# Nanobody replacements against an Enterococcus YlbF family regulator

Target, the YlbF family regulator: MTYLEEEQQIQQTLEQIKQLLQENETIRHFKQIQAKVNQHQGLKDLEEEIKNLQKQVVQFEHYGKENAKREALKRLDEANERYKNHPLVVSYREKLIEADDLLQYLTNKIQYQVNQQLEQEGKQ

Starting nanobody (VHH): EVQLVESGGGLVQPGRSLTLSCAASGFLIRFYDMGWYRQAPGKQRELVAAIDDGRTKYADSVKGRFTISRDNAKNSIYLQMNSLRPEDTALYYCAAEGIVFGKKYWGQGTQVTVSS

Predicted starting complex, target first:
């Protein structure tokens, strides 16, 4: 391996680090939307309503109260649709997918470099 | 009380099939993202398959061989595992996660061993 080839490999590694630093913006944007969601009182109230309705459905089923169960399920479906379709929730899930993709990419890069080092050591 | 209970694991020969089940109690799975994870000895726990809003996702190593499904009426998810290989040997976990503020719930796991 010539000096020029070693320099090219170093430059490729530096470019990978640069790319990772630029993609940290994806994690930062996710944390920003996460903070907005966590501070949104309307979403907190809706989540609490969903949790309480789920508990009610379980209780009504246990005690055989079919009319009350049906009504609670209807309210639960309506609350869940409002929650799922809330613009902040939609944005949160989109940013979560982007953050997950970045983390998977970093994990794969690290695994690839570890495998490369093991392969080189295994040759001698 | 929230519980996830896996079943259907066992010892099976390579190339055979197995179906895992996960029954949930104390909550309704239709309002959660559901998934199967596995952990082989000495390895990190990894996602095998996930299902939400009618969308499915699979690890590359199982794509085309495994199928996740959801039955909201039985409050259960399933993992159909076909063409099993020795590298599929692991403890398989069921998991539930809320959409945004979700706490992640885990089952105890069911052992799948693929050996000649």

The site lay on the target's helices. Binder Arg30, Asp33, Asp52 and Asp53 formed salt bridges with a charged region comprising target Asp77, Lys84 and Arg93. Binder Ile99, Val100 and Phe101, in CDR3, covered a more hydrophobic patch around target Val37 and Tyr83. Residues were numbered sequentially along each chain, without an antibody scheme. Nothing was measured; all structures and binding outcomes were computed.

## 1. p.Phe101Asn

Next to the starting design, the p.Phe101Asn candidate was predicted to bind worse. The phenylalanine had rested against target Val37, Asn38, Leu43 and Glu47, and with asparagine the binder could not be placed reliably. A small amide probably could not stand in for the ring on that surface.

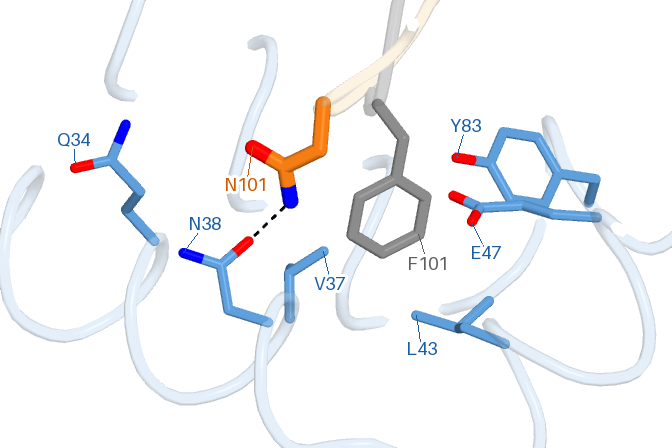
Replacement p.Phe101Asn, with the old side chain gray, the new one orange and target residues, including Val37, Leu43 and Glu47, blue. In every panel, a dashed line is a polar contact in that particular model; the text follows the consensus of the predictions, so the two can differ.

## 2. p.Phe31Tyr and p.Asp53Ile

Introducing p.Phe31Tyr and p.Asp53Ile increased predicted affinity, and this candidate became the working design. In CDR1, tyrosine kept the ring's packing against target Gln54, Leu76 and Asn80 and added a hydrogen bond to target Asp77. In CDR2, isoleucine gave up the salt bridge to target Lys84 and only grazed target Arg93.

Elsewhere, binder Arg55 gained packing against target Ile97, and binder Ile99 a backbone hydrogen bond to target Arg93. The new contacts may have outweighed the lost charge pair, but neither replacement could be credited alone.

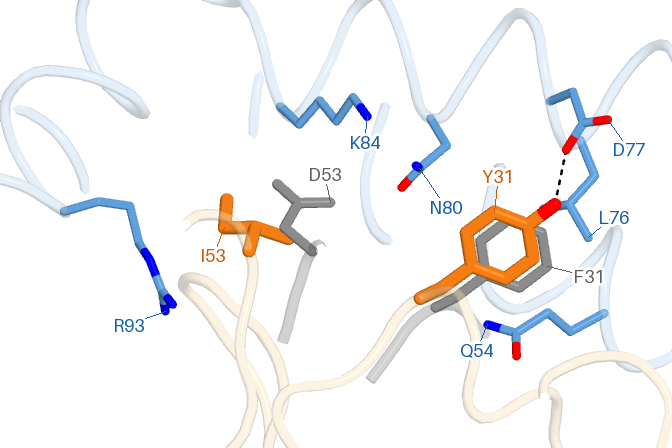
Replacements p.Phe31Tyr and p.Asp53Ile with target Gln54, Asp77, Lys84 and Arg93.

## 3. p.Arg30Leu and p.Asp33Tyr

Modeling suggested that p.Arg30Leu with p.Asp33Tyr greatly loosened binding versus the working design. These CDR1 residues had formed salt bridges with target Asp77 and Arg93, respectively, and no dependable complex emerged without them. Lost charge pairing was a likely cause, though the two effects were not separated.

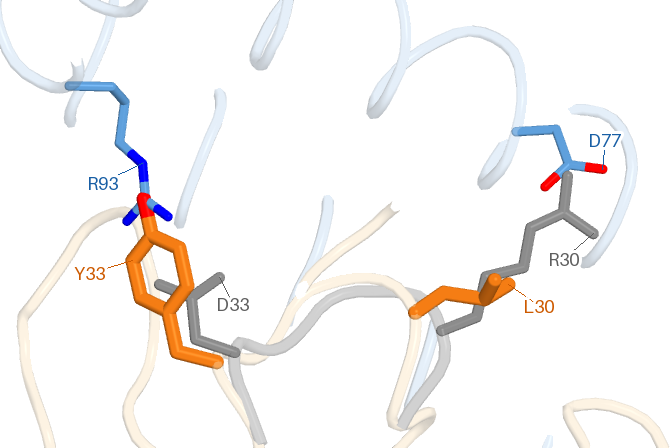
Replacements p.Arg30Leu and p.Asp33Tyr, overlaid on the earlier pose beside target Asp77 and Arg93.

## 4. p.Ile99Trp

Where p.Ile99Trp was made, computed affinity slipped. Tryptophan retained isoleucine's packing against target Tyr83 and Lys84 and its backbone hydrogen bond to target Arg93, and also packed against that arginine. The contacts did not explain the decline, although the rigid, bulky ring may have fitted awkwardly.

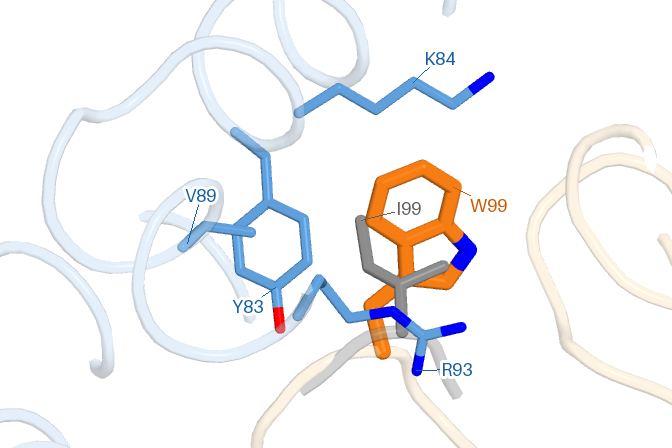
Replacement p.Ile99Trp among target Tyr83, Lys84, Val89 and Arg93.

## 5. p.Arg30Asn and p.Tyr32Arg

Compared with the working design, the candidate carrying p.Arg30Asn and p.Tyr32Arg was predicted to bind far worse. Its placement was uncertain. Binder Tyr32 had only brushed target Gln54, whereas binder Arg30 had paired with target Asp77. Neutral asparagine could not preserve that salt bridge, though the new charge at binder position 32 may also have hurt.

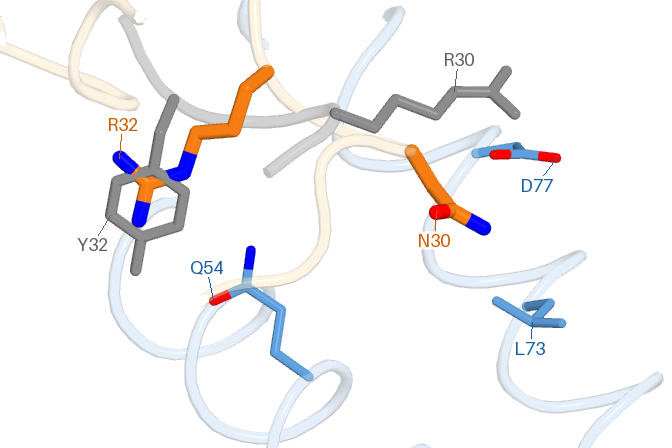
Replacements p.Arg30Asn and p.Tyr32Arg near target Gln54, Leu73 and Asp77.

## 6. p.Phe101Tyr

Introducing p.Phe101Tyr sharply decreased predicted affinity. In the working design, the phenylalanine lay against target Val37, Leu43, Lys44 and Glu47; tyrosine yielded no trustworthy arrangement. Its hydroxyl may have lacked room or a hydrogen-bond partner there.

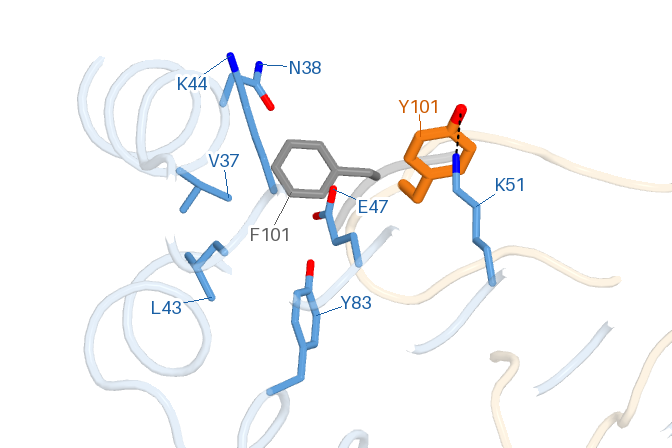
Replacement p.Phe101Tyr with target Val37, Leu43, Lys44 and Glu47.

## 7. p.Tyr31Leu and p.Val100Pro

The model indicated that p.Tyr31Leu with p.Val100Pro made binding much looser, and it left the pose unresolved. Leucine removed the ring that lay against target Gln54, Leu76 and Asn80, along with the hydrogen bond to target Asp77. Proline replaced a valine nestled among target Val37, Tyr83, Val89 and Tyr92. Either change could have been responsible.

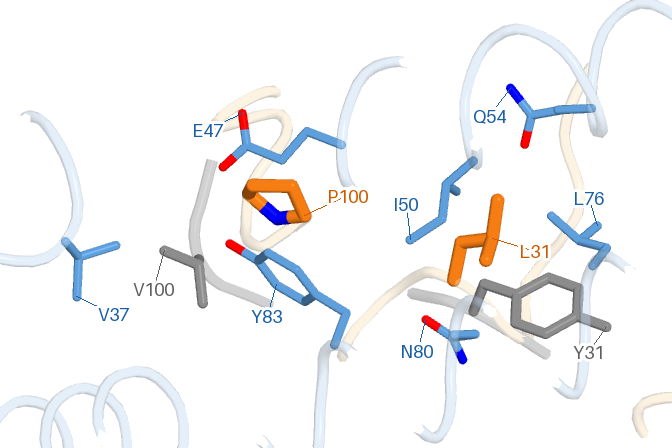
Replacements p.Tyr31Leu and p.Val100Pro with target Val37, Gln54, Leu76 and Tyr83.

## 8. p.Phe101Thr

With p.Phe101Thr, expected affinity fell steeply. No reliable pose was found. Short, branched threonine probably could not span the surface from target Val37 to Glu47 that phenylalanine had covered.

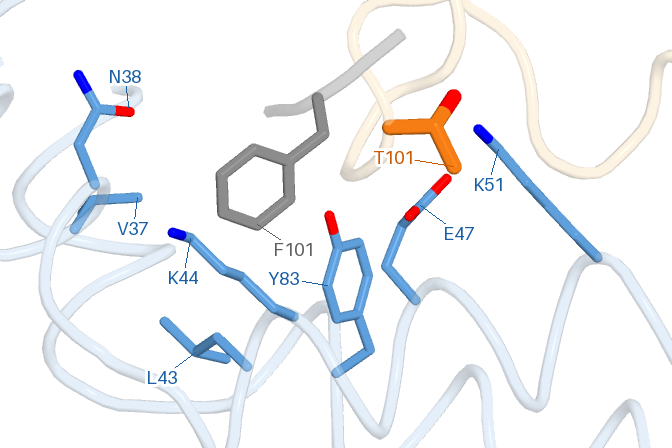
Replacement p.Phe101Thr, overlaid on the earlier pose near target Val37, Leu43 and Glu47.

## 9. p.Asp33Tyr and p.Ile53Asn

Next to the working design, the p.Asp33Tyr and p.Ile53Asn candidate was predicted to bind far worse. It had no convincing placement. Binder Ile53 had hardly touched target Arg93, while binder Asp33 had formed a salt bridge with it. As in candidate 3, losing the aspartate was a plausible cause, but it was not tested alone.

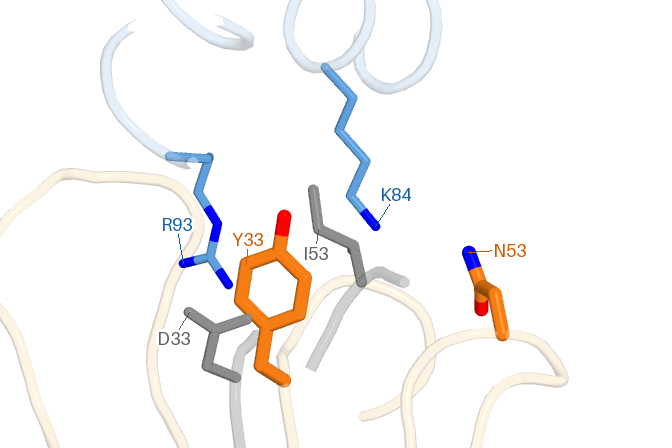
Replacements p.Asp33Tyr and p.Ile53Asn beside target Lys84 and Arg93.

## 10. p.Phe101Glu

Putting p.Phe101Glu into the binder greatly decreased computed affinity. The bound geometry was uncertain, but in the old pose glutamate would have brought a negative charge close to target Glu47 and the nonpolar target Val37 and Leu43, probably a poor match.

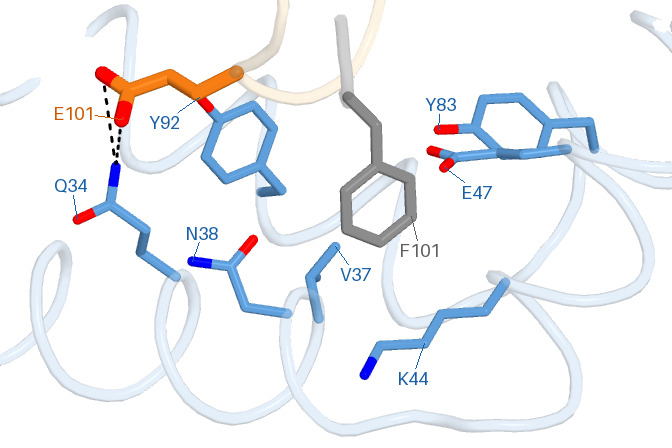
Replacement p.Phe101Glu with target Val37, Lys44, Glu47 and Tyr83.

## 11. p.Ile99Met

The modeled complex suggested that p.Ile99Met tightened binding, and the replacement joined the working design. Methionine kept the packing against target Tyr83 and Lys84 and the backbone hydrogen bond to target Arg93. It added packing against that arginine, which lost its salt bridge to binder Asp52. Tryptophan had reached the same partners, so methionine's advantage may have come from the closer fit of a slim, flexible chain.

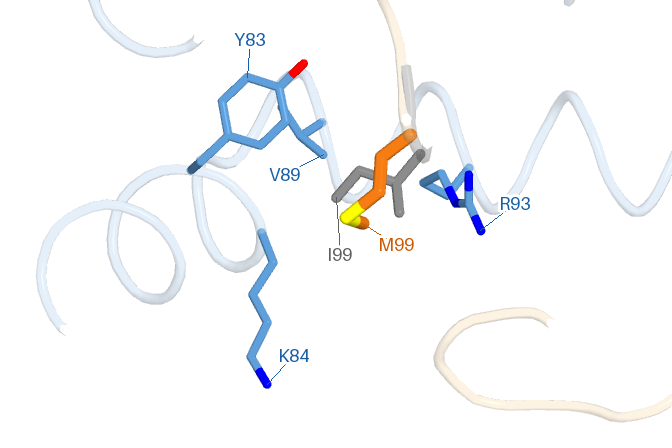
Replacement p.Ile99Met among target Tyr83, Lys84, Val89 and Arg93.

## 12. p.Tyr32Leu and p.Gly98Ser

Where p.Tyr32Leu and p.Gly98Ser were made, predicted affinity dropped. The tyrosine had skimmed target Lys51 and Gln54, and the glycine target Arg93; neither successor held a steady contact.

Binder Met99 shifted from target Lys84 toward target Val89 and Tyr92, and binder Tyr31 left target Gln54. Binder Arg55 lost a salt bridge to target Asp101, while binder Asp52 regained its bridge to target Arg93. The cost therefore seemed indirect.

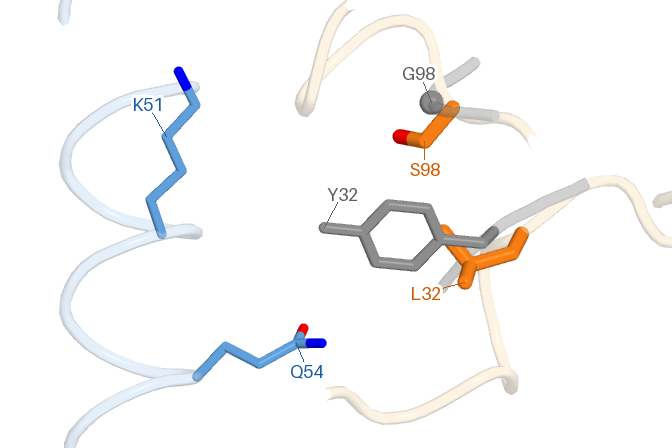
Replacements p.Tyr32Leu and p.Gly98Ser with target Lys51 and Gln54.

## 13. p.Gly26Arg

Relative to the working design, the p.Gly26Arg candidate was expected to bind worse. Both residues at this CDR1 position merely grazed target Val58, which explained little. Again, the salt bridge from binder Arg55 to target Asp101 disappeared as that from binder Asp52 to target Arg93 returned, possibly an unfavorable exchange.

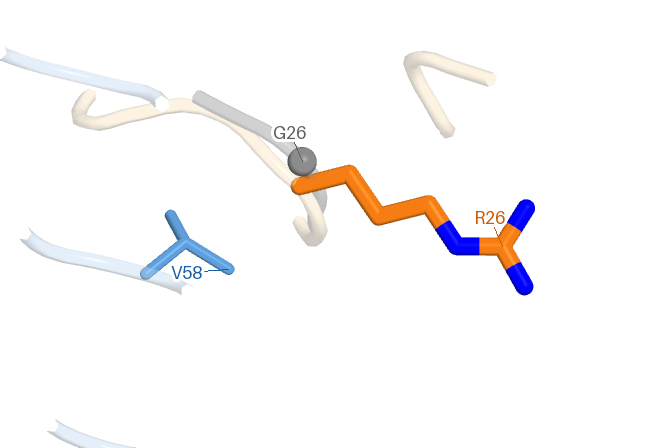
Replacement p.Gly26Arg beside target Val58.

## 14. p.Val100Pro

Introducing p.Val100Pro alone severely decreased predicted affinity. Valine had fitted among target Val37, Tyr83, Val89 and Tyr92, whereas proline gave no credible complex. Proline restricts the backbone and lacks an amide hydrogen, so it may have distorted CDR3. This replacement could by itself have accounted for candidate 7.

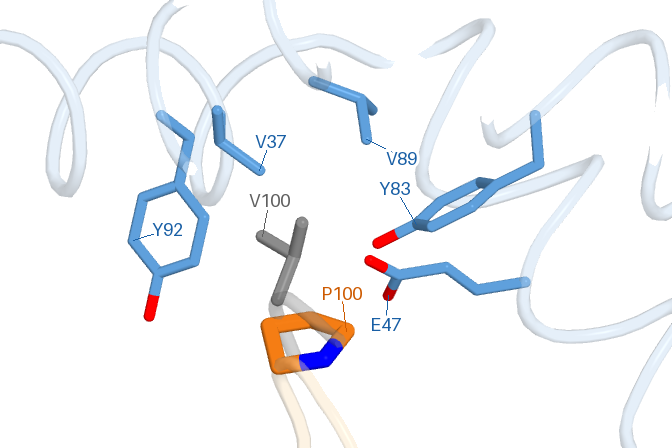
Replacement p.Val100Pro among target Val37, Tyr83, Val89 and Tyr92.

## 15. p.Asp52Gln and p.Val100Ile

The modeled complex suggested that p.Asp52Gln with p.Val100Ile loosened binding versus the working design. Binder position 52 stayed in marginal contact with target Arg93. Isoleucine kept valine's contacts with target Val37, Val89 and Tyr92 but lost target Tyr83. This hinted at a pocket too snug for an extra carbon, although the glutamine could have contributed.

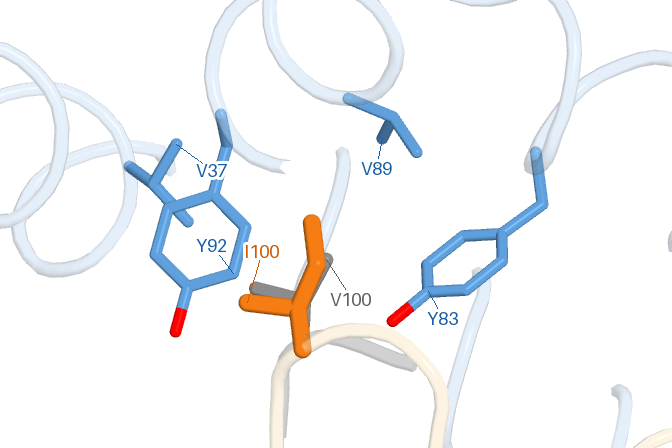
Replacement p.Val100Ile with target Val37, Tyr83, Val89 and Tyr92.

## 16. p.Gly98Trp and p.Val100Ile

With p.Gly98Trp and p.Val100Ile, computed affinity fell sharply. Where glycine had only brushed target Arg93, tryptophan reached target Glu47 and Ile50. However, isoleucine held only target Val37 and Tyr92, and binder Tyr31 left target Gln54. Binder Met99 lost both its packing against target Lys84 and its hydrogen bond to target Arg93. The added bulk probably displaced CDR3.

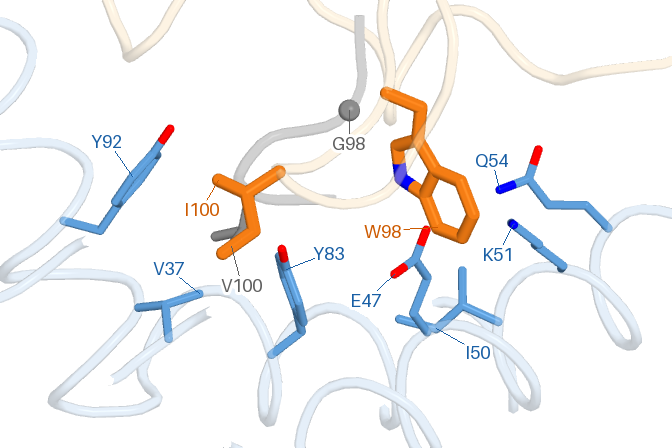
Replacements p.Gly98Trp and p.Val100Ile near target Val37, Glu47, Ile50 and Tyr92.

## 17. p.Phe101Arg

Next to the working design, the p.Phe101Arg candidate was predicted to bind better, and it was kept. Arginine gave up phenylalanine's packing against target Val37, Leu43, Lys44 and Glu47 and made no stable contact of its own.

Meanwhile, binder Leu28 traded its backbone hydrogen bond to target Gln54 and packing against target Val57 for packing against target Leu76 and Asp77. Binder Tyr31 left target Gln54 and gained a hydrogen bond to the backbone of target Asp77. This repositioning may have produced the gain, but the contacts did not reveal why arginine differed from the other replacements here.

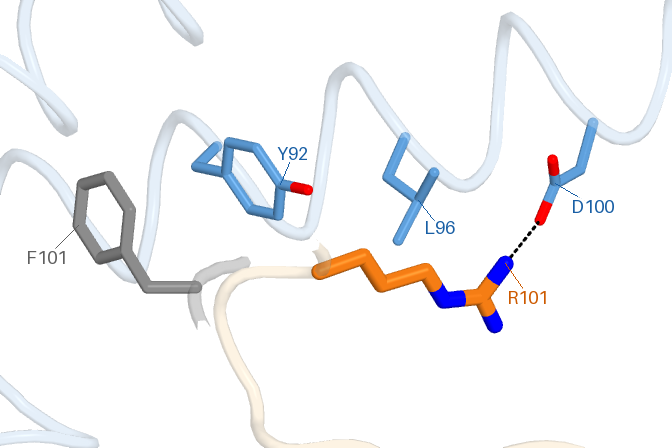
Replacement p.Phe101Arg, with the old binder overlaid on the new pose near target Tyr92, Leu96 and Asp100.

## Final design and target preferences

The best design carried p.Phe31Tyr, p.Asp53Ile, p.Ile99Met and p.Phe101Arg, and was predicted to bind far better than the start.

Final sequence: EVQLVESGGGLVQPGRSLTLSCAASGFLIRYYDMGWYRQAPGKQRELVAAIDIGRTKYADSVKGRFTISRDNAKNSIYLQMNSLRPEDTALYYCAAEGMVRGKKYWGQGTQVTVSS

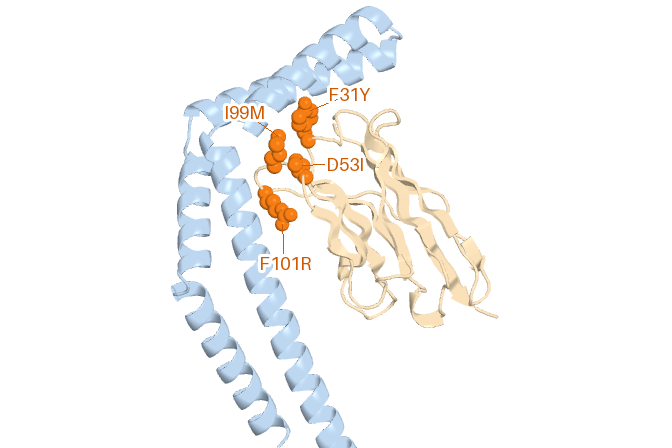
The whole final complex, with the target pale blue, the binder pale orange and side chains differing from the start as orange spheres.

The predictions favored complementary charges: binder Arg30 opposite target Asp77, binder Asp33 opposite target Arg93, and binder Arg55 opposite target Asp101. In CDR1 they also favored nonpolar Leu28 against target Leu76, and tyrosines able to form hydrogen bonds, from binder Tyr31 to target Asp77 and Glu81 and from binder Tyr32 to target Gln54.

In CDR3, they favored hydrophobic side chains of modest size: flexible Met99 against target Tyr83 and Lys84, and compact Val100 among target Val37, Tyr83, Val89 and Tyr92. At binder position 101, arginine was preferred to phenylalanine despite lacking a steady partner, while asparagine, threonine, tyrosine and glutamate all fared worse.

The predictions argued against proline at binder position 100, tryptophan at 99 and arginine at 26. On the evidence of paired replacements only, they also discouraged removing the charges at binder positions 30 and 33 or enlarging binder Gly98 and Val100.